# Nanobody substitutions against a Planctomycetota nucleotidyltransferase domain

The target was a polymerase beta nucleotidyltransferase domain-containing protein from Planctomycetota.

Target sequence: MAAELNQDILKTINAYLNVLREHHLSFESVWLFGSFAENRAFEDSDIDIAMVMTGVENKFYKELELTKYRRGVDSRIEPHIINADDIDSPLYKEVTKRGIRIA

Starting nanobody, numbered sequentially: QVQLQESGGGSVQAGGSLTLSCAASGYTFSTLSMGWFRQAPGKENEGVAAIPSNGRLTTYADSVKGRFTISRDNAKDTVYLRMNSLKPEDTAIYYCASNEYFNLDSGEYDYWGQGTQVTVSS

A model of the two together, with the target as the first chain:
Amino acid sequence: MAAELNQDILKTINAYLNVLREHHLSFESVWLFGSFAENRAFEDSDIDIAMVMTGVENKFYKELELTKYRRGVDSRIEPHIINADDIDSPLYKEVTKRGIRIA
Amino acid sequence: QVQLQESGGGSVQAGGSLTLSCAASGYTFSTLSMGWFRQAPGKENEGVAAIPSNGRLTTYADSVKGRFTISRDNAKDTVYLRMNSLKPEDTAIYYCASNEYFNLDSGEYDYWGQGTQVTVSS
């Protein structure tokens, strides 16, 4: 039996991704994971999204930039960067196995 | 390249039930997210329900929440919409559609079936 996701969660994620695209950020794929993907989320749970990207030289500063863009959209959004060339990443393995591709 | 064919539509009285099926042919069904959409005469196409390729989540329009259930059987390349407690406002042509990622926005869907009519009389 599949878990049910409120469509408002998908809508807010899509609004966030549109803001990122307006700032010329691109990604190879975007994945929902964590509590919302596993039907264990509460109203104030983080919306964990993993963004598979190339050419990221400093993940810390890039994640700060991505976190800045959630302002005015939804403060529960927690962006996580996966370098596309790091296939041994535990997060990459998690999202490709258990995550839900949303972009 | 993906071909979608809906079936199971028909006429029922309010409070009744129907189950729609959508048979997919093509070589990537197990990698696709699937959705059901509907369009009543004179109204915009609206998303009803969606399910990603791995079947772990579902999402529904508020108007059908608790009454409709989307499911998929990847071994049969088929997606279903079980509709309970049908109301006259559920009358519409129902379309099956597919996309690479999980969404309920009709503009994001690449492949569409031809539709099946559901009519609910009071």

All structures and effects were derived by comparing computational predictions, and none was measured.

## Design 1: L57F

In the starting nanobody, the first parent, CDR2 residue Leu57 packed against target Ala3, Leu5, Ala37 and Ile100. For the L57F variant, predicted affinity declined sharply. Phe57 no longer reached Leu5, and binder Thr58 and Thr59 lost hydrogen bonds to the target backbone. The rigid ring probably fitted this hydrophobic site less well than branched leucine.

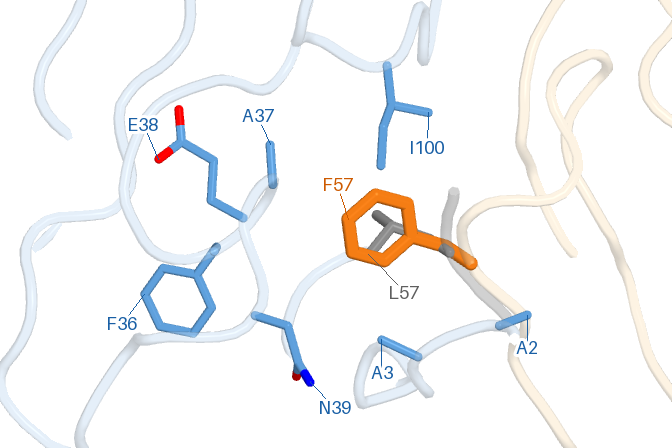
L57F near target Ala3, Ala37 and Ile100, with the old side chain gray, the new one orange and target residues blue. Throughout, dashed lines are the polar contacts of just the one model drawn; a bond that most other predictions lack is treated as absent in the text.

## Design 2: L57F+T58L

The Leu57 substitution was paired with one at Thr58, which formed backbone hydrogen bonds with target Ala3 and Leu5 and a side-chain bond to the Ala3 backbone. The prediction was worse than for the parent. Leu58 kept the backbone pairing and touched target Ala2, while Phe57 again missed Leu5. The decline was smaller than with L57F alone, so leucine may have partly compensated.

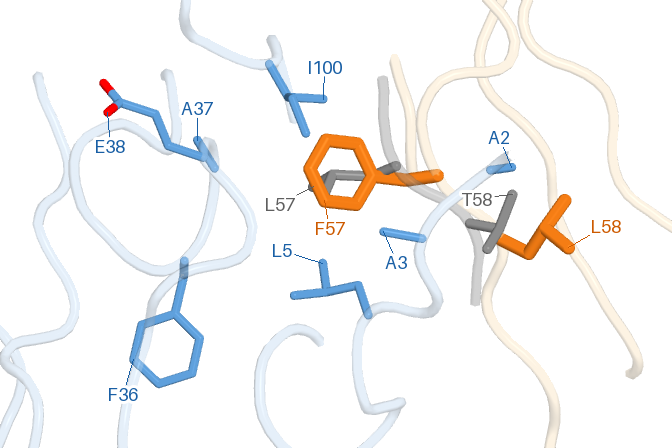
L57F+T58L near target Ala2, Ala3, Leu5 and Ile100.

## Design 3: R56P+L57Y+T59S

On either side of binder Leu57, Arg56 paired its backbone with target Ala3, and Thr59 bonded to the backbone of target Leu5 and Gln7 while packing against Leu10. Predicted affinity fell far below the parent's. No reliable complex emerged, leaving the cause unassigned, although proline's constrained backbone could have disturbed the pairing.

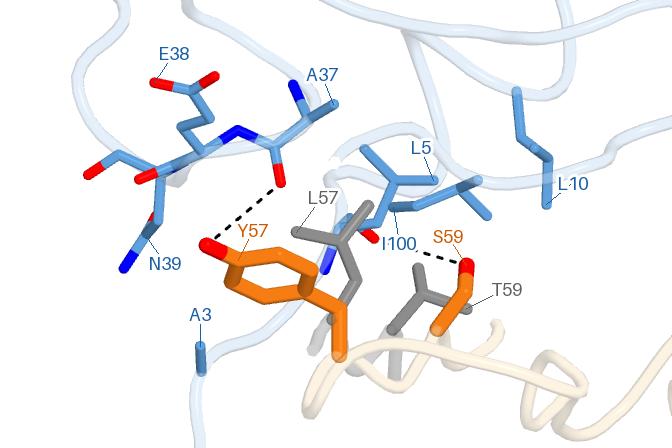
L57Y+T59S near target Ala3, Leu5, Leu10 and Ile100.

## Design 4: T58N+Y101H+L104V

Binder Thr58 paired with the target's N-terminal segment. In CDR3, Tyr101 lay against target Arg101, Ile102 and Ala103, and Leu104 grazed target Gln7. This variant gave a large predicted affinity loss. Its placement on the target was uncertain, so contacts could not explain the result.

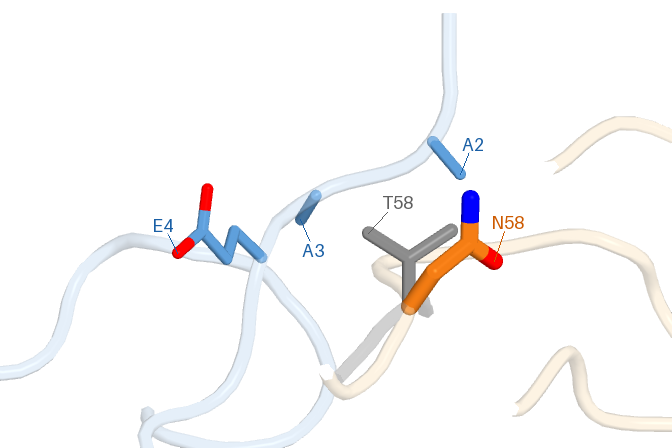
T58N, superposed on the parent's pose, near target Ala2, Ala3 and Glu4.

## Design 5: L57Y+T59R+F102I

Binder Leu57 and Thr59 contacted target Leu5. Binder Phe102 packed against target Leu10, Ile100 and Ile102 and paired its backbone with target Arg101. For this variant, predicted affinity dropped steeply. No binding mode was resolved. Larger, more polar side chains at 57 and 59 may have suited the hydrophobic surface poorly, as may the removal of the Phe102 ring.

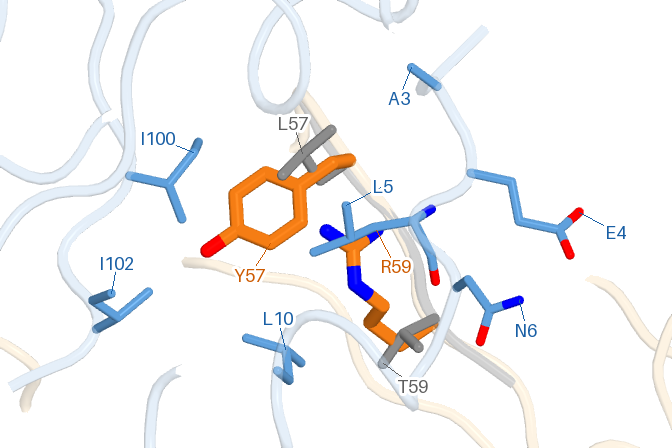
T59R+L57Y, superposed on the parent's pose, near target Leu5, Leu10 and Ile100.

## Design 6: P52V+N54D+Y101R

Binder Pro52 packed against target Ile100, Asn54 brushed target Gly99 and Ile100, and Tyr101 rested on the target's C-terminal strand. The prediction was better, and this design became the parent.

Val52 kept the Ile100 contact, while Asp54 remained peripheral. Binder Arg101 reached a target helix, hydrogen bonding to Asn14 and Asn18 and packing against Leu17, while still touching Ala103. Binder Arg56 gained contacts with target Gly99 and Ile100, and the Phe102 backbone now bonded to target Asn14 and Ile102. Arginine's long chain and polar tip plausibly suited the helix despite the like charge of target Arg21, but its contribution was not isolated.

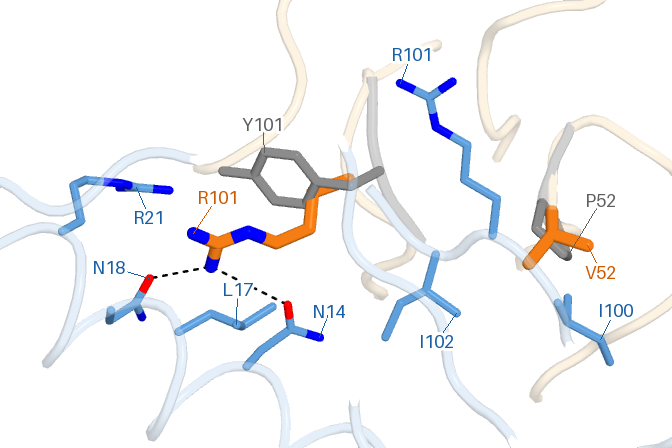
Y101R+P52V, with the old binder superposed on the new pose, near target Asn14, Asn18, Arg21 and Ile100.

## Design 7: T59Y+R101Q+F102W

Binder Thr59 and Phe102 both packed against target Leu10, and binder Arg101 bonded to target Asn14 and Asn18. Predicted affinity showed a large decline from the parent. The complex could not be modelled reliably. Crowding by the larger rings or glutamine's shorter reach might have been responsible.

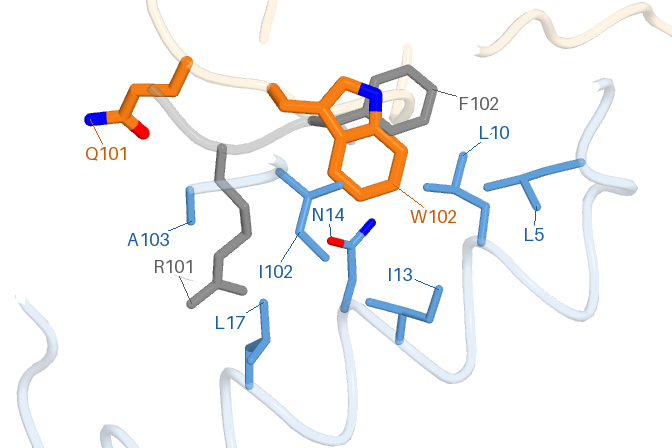
F102W+R101Q near target Leu10, Asn14, Leu17 and Ile102.

## Design 8: L57F

In the current parent, binder Leu57 touched target Ala3, Leu5 and Ile100. Variant L57F gave a large predicted affinity loss. Phe57 lacked the Leu5 contact, and binder Val52 and Arg56 no longer packed against Ile100. As in design 1, the ring appeared to unsettle its CDR2 neighbors.

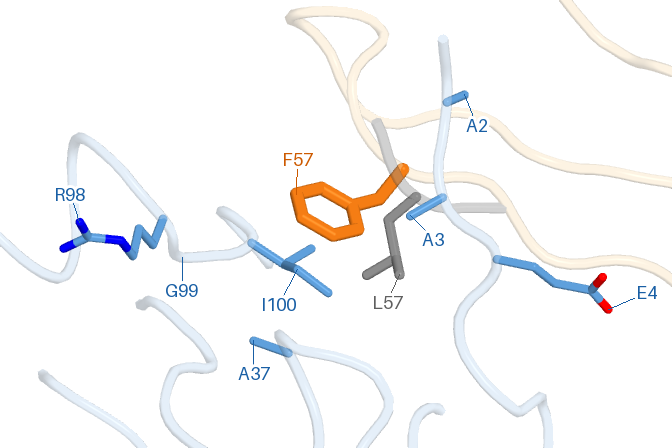
L57F near target Ala3, Ala37, Gly99 and Ile100.

## Design 9: D54N

Binder Asp54 made only marginal contact with target Ile100. For the D54N reversion, predicted affinity declined. Asn54 touched Ile100 just as lightly, so the contacts did not explain the difference, although the result suggested that N54D had contributed to design 6.

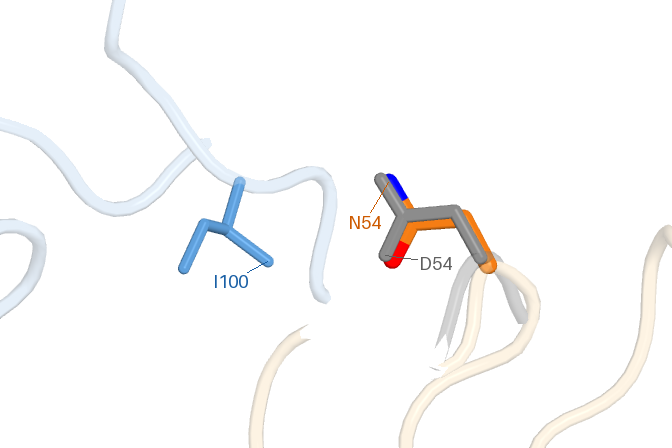
D54N near target Ile100.

## Design 10: T58A

Binder Thr58 paired its backbone with target Ala3 and Leu5, and its hydroxyl also bonded to the Ala3 backbone. The prediction for T58A was better, making it the new parent. Ala58 retained the backbone pairing and gave up the side-chain bond. The hydroxyl was apparently dispensable, but the contacts did not show why removing it helped.

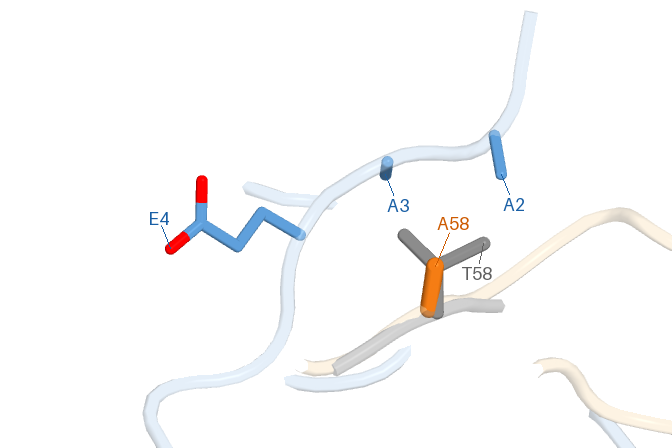
T58A near target Ala2, Ala3 and Glu4.

## Design 11: R56F+T59V+R101W

The side chains of binder Arg56, Thr59 and Arg101 hydrogen bonded, respectively, to the target's Gly99 backbone, its Leu5 backbone, and its Asn14 and Asn18. Predicted affinity fell below the parent's. All these bonds disappeared. Phe56 kept only its backbone pairing, Val59 packed against target Gln7 and Leu10, and Trp101 lay against target Leu17, Asn18, Arg21 and Ala103. The added packing seemingly did not repay the lost polar contacts.

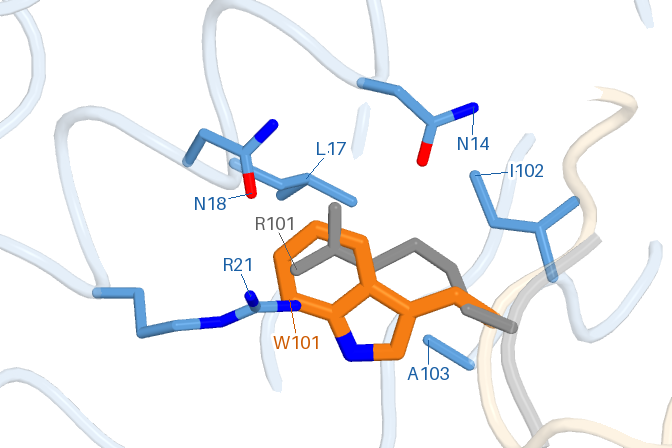
R101W near target Asn14, Leu17, Asn18 and Arg21.

## Design 12: L57R+F102L

Binder Leu57 covered target Ala3, Leu5 and Ile100, while Phe102 packed against target Leu10 and Ile102. This variant gave a steep predicted affinity loss. No dependable pose was obtained. Placing a charge among nonpolar residues was a plausible cost, as was shrinking residue 102, but the two could not be separated.

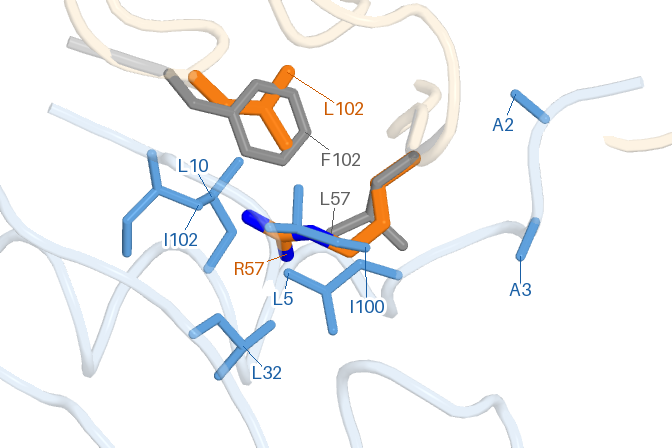
L57R+F102L, superposed on the parent's pose, near target Leu5, Leu10, Ile100 and Ile102.

## Design 13: L57F+N103Y

Binder Leu57 occupied its hydrophobic site beside target Leu5, and CDR3 residue Asn103 packed against target Asn14. For this variant, predicted affinity declined sharply. Tyr103 preserved the Asn14 contact, but Phe57 touched target Ala37 in place of Leu5, and binder Arg56 and Arg101 lost packing. Given designs 1 and 8, L57F probably sufficed to explain the decline.

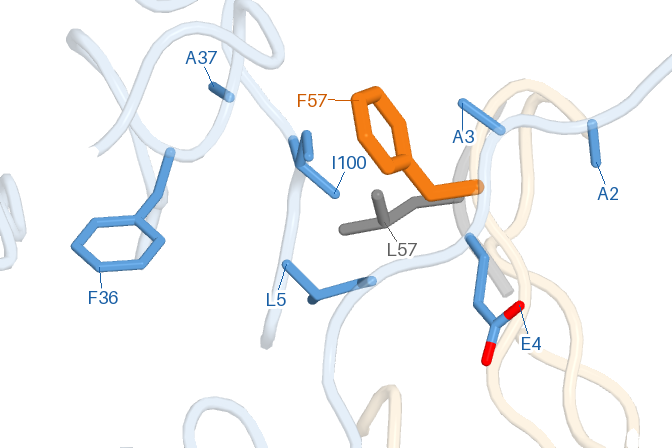
L57F near target Ala3, Leu5, Ala37 and Ile100.

## Design 14: A58M+E100T

Binder Ala58 paired with the target backbone, and CDR3 residue Glu100 skimmed target Ile102 and Ala103. The prediction was worse than for the parent. Met58 kept the pairing and added contact with target Ala2, Thr100 remained marginal, and binder Tyr60 lost a backbone hydrogen bond to target Gln7. These small shifts did not identify which substitution was responsible.

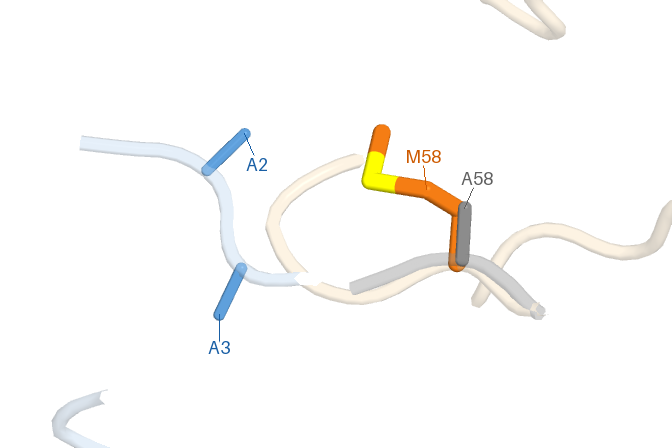
A58M near target Ala2 and Ala3.

## Design 15: S53A+N103T

Binder Ser53 had no persistent target contact, and Asn103 packed against target Asn14. Predicted affinity improved on the parent's, and both substitutions were carried forward. Ala53 stayed out of contact, and Thr103 only grazed target Leu10 and Asn14. The bond between binder Tyr60 and target Gln7 was lost here too, which argued against it as the explanation for design 14. No new contact accounted for the gain, which may have reflected loop conformation.

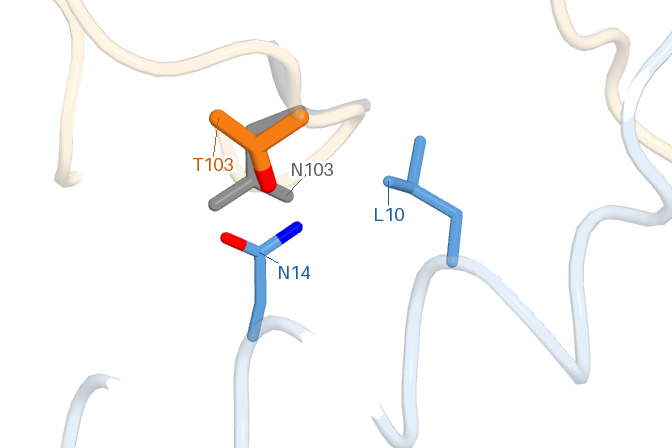
N103T near target Leu10 and Asn14.

## Design 16: D54G

Binder Asp54 sat at the edge of the interface, brushing target Ile100. Variant D54G gave about the same predicted affinity, and the parent was retained. Gly54 made no lasting target contact. Because glycine was tolerated, a need for negative charge was unlikely to explain the decline with asparagine in design 9.

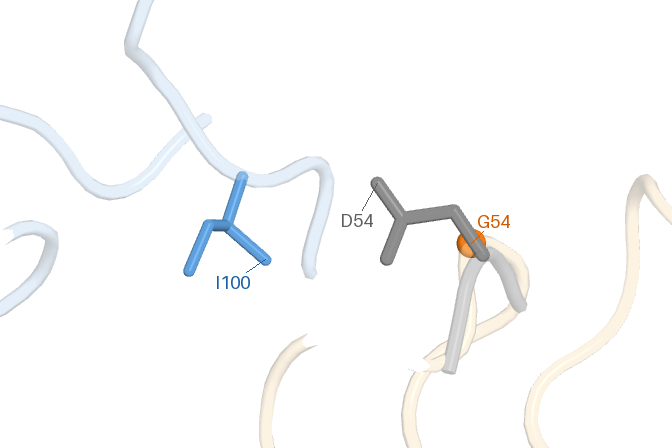
D54G near target Ile100.

## Design 17: R56W+A58T+R101F

Binder Arg56 bonded to the target's Gly99 backbone and packed against Ile100, Ala58 paired with target Ala3 and Leu5, and binder Arg101 bonded to target Asn18. For this variant, predicted affinity fell steeply.

Trp56 packed against target Ala3, Ala37 and Ile100 but lacked the Gly99 bond, and Thr58 restored the hydroxyl bond to Ala3. Phe101 left the helix for the C-terminal strand, where the original tyrosine had sat, and binder Phe102 lost its backbone bonds to target Asn14 and Ile102. This reversal of the CDR3 arrangement from design 6 probably contributed, although the reversion to Thr58 may also have been costly.

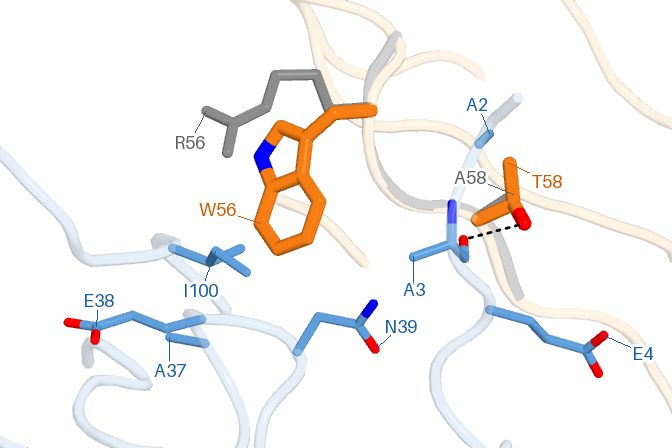
R56W+A58T, with the old binder superposed on the new pose, near target Ala3, Ala37 and Ile100.

## Design 18: V52R+R101K+F102M

Binder Val52 packed against target Ile100, binder Arg101 engaged the helix at target Asn14, Leu17 and Asn18, and Phe102 covered target Leu10 and Ile102. The prediction was far worse than for the parent. Without a well-defined complex, it was unclear whether the charge at 52, lysine's smaller polar tip or the missing ring mattered most.

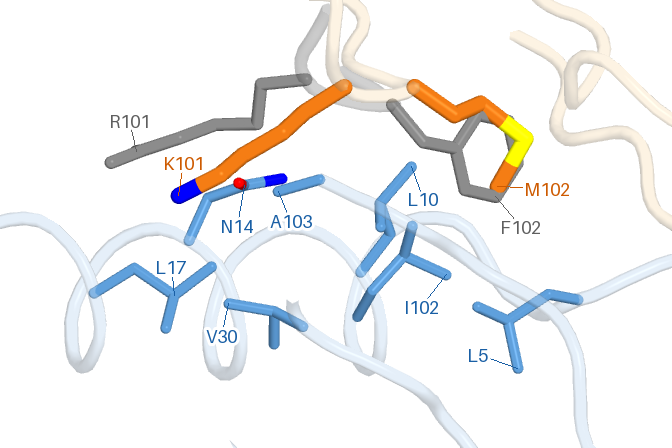
R101K+F102M, superposed on the parent's pose, near target Leu10, Asn14, Leu17 and Ile102.

## Design 19: R56L+T103Y+L104H

Binder Arg56 contacted target Ala3, Gly99 and Ile100, Thr103 lightly touched target Leu10 and Asn14, and Leu104 packed against target Gln7. Predicted affinity showed a large decline from the parent. The binding mode was unresolved. Leucine could not have supplied the side-chain bond to Gly99, but the CDR3 substitutions may have mattered as much.

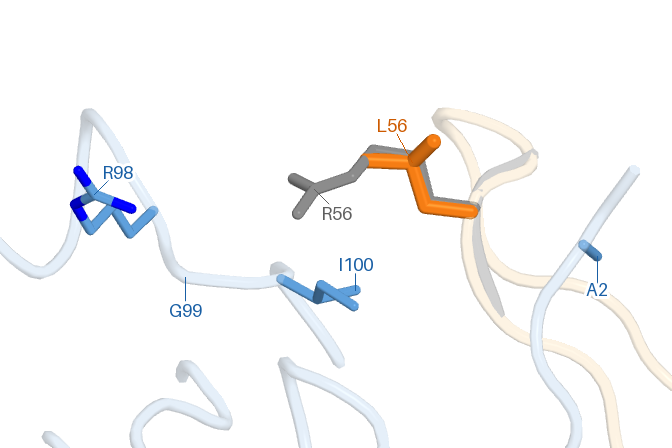
R56L, superposed on the parent's pose, near target Arg98, Gly99 and Ile100.

## Final design and target preferences

Design 15 was the best overall, carrying P52V+S53A+N54D+T58A+Y101R+N103T. Its predicted affinity was far better than that of the starting nanobody, and its interface was modelled with confidence.

Final sequence: QVQLQESGGGSVQAGGSLTLSCAASGYTFSTLSMGWFRQAPGKENEGVAAIVADGRLATYADSVKGRFTISRDNAKDTVYLRMNSLKPEDTAIYYCASNERFTLDSGEYDYWGQGTQVTVSS

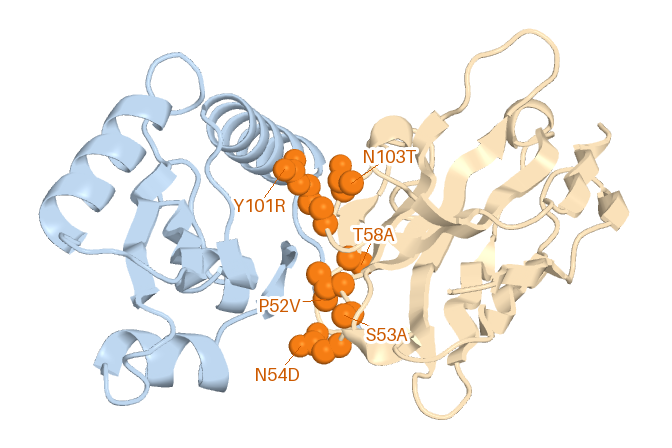
The final complex, with the target pale blue, the binder pale orange and side chains differing from the start shown as orange spheres.

In CDR2, the predictions favored backbone pairing with target Ala3 and Leu5, with a small alanine at binder position 58 and a threonine at 59 that bonded to the Leu5 backbone. Leu57 supplied aliphatic packing on target Leu5 and Ile100, and Val52 and Arg56 also covered Ile100.

In CDR3, the favored design placed a long hydrogen-bond donor, Arg101, against target Asn18 and Leu17, and an aromatic Phe102 on target Leu10 and Ile102. Binder Leu104 packed against target Gln7. At the margins, binder Lys65 and Glu108 formed salt bridges with target Glu4 and Arg21, respectively, although neither was varied.

The predictions most clearly disfavored phenylalanine at binder position 57. They also disfavored asparagine at 54, where aspartate and glycine performed similarly. Every design that replaced binder Arg56, Thr59, Arg101 or Phe102 fared worse, always alongside other substitutions, so the evidence favored keeping these residues without establishing that each was essential.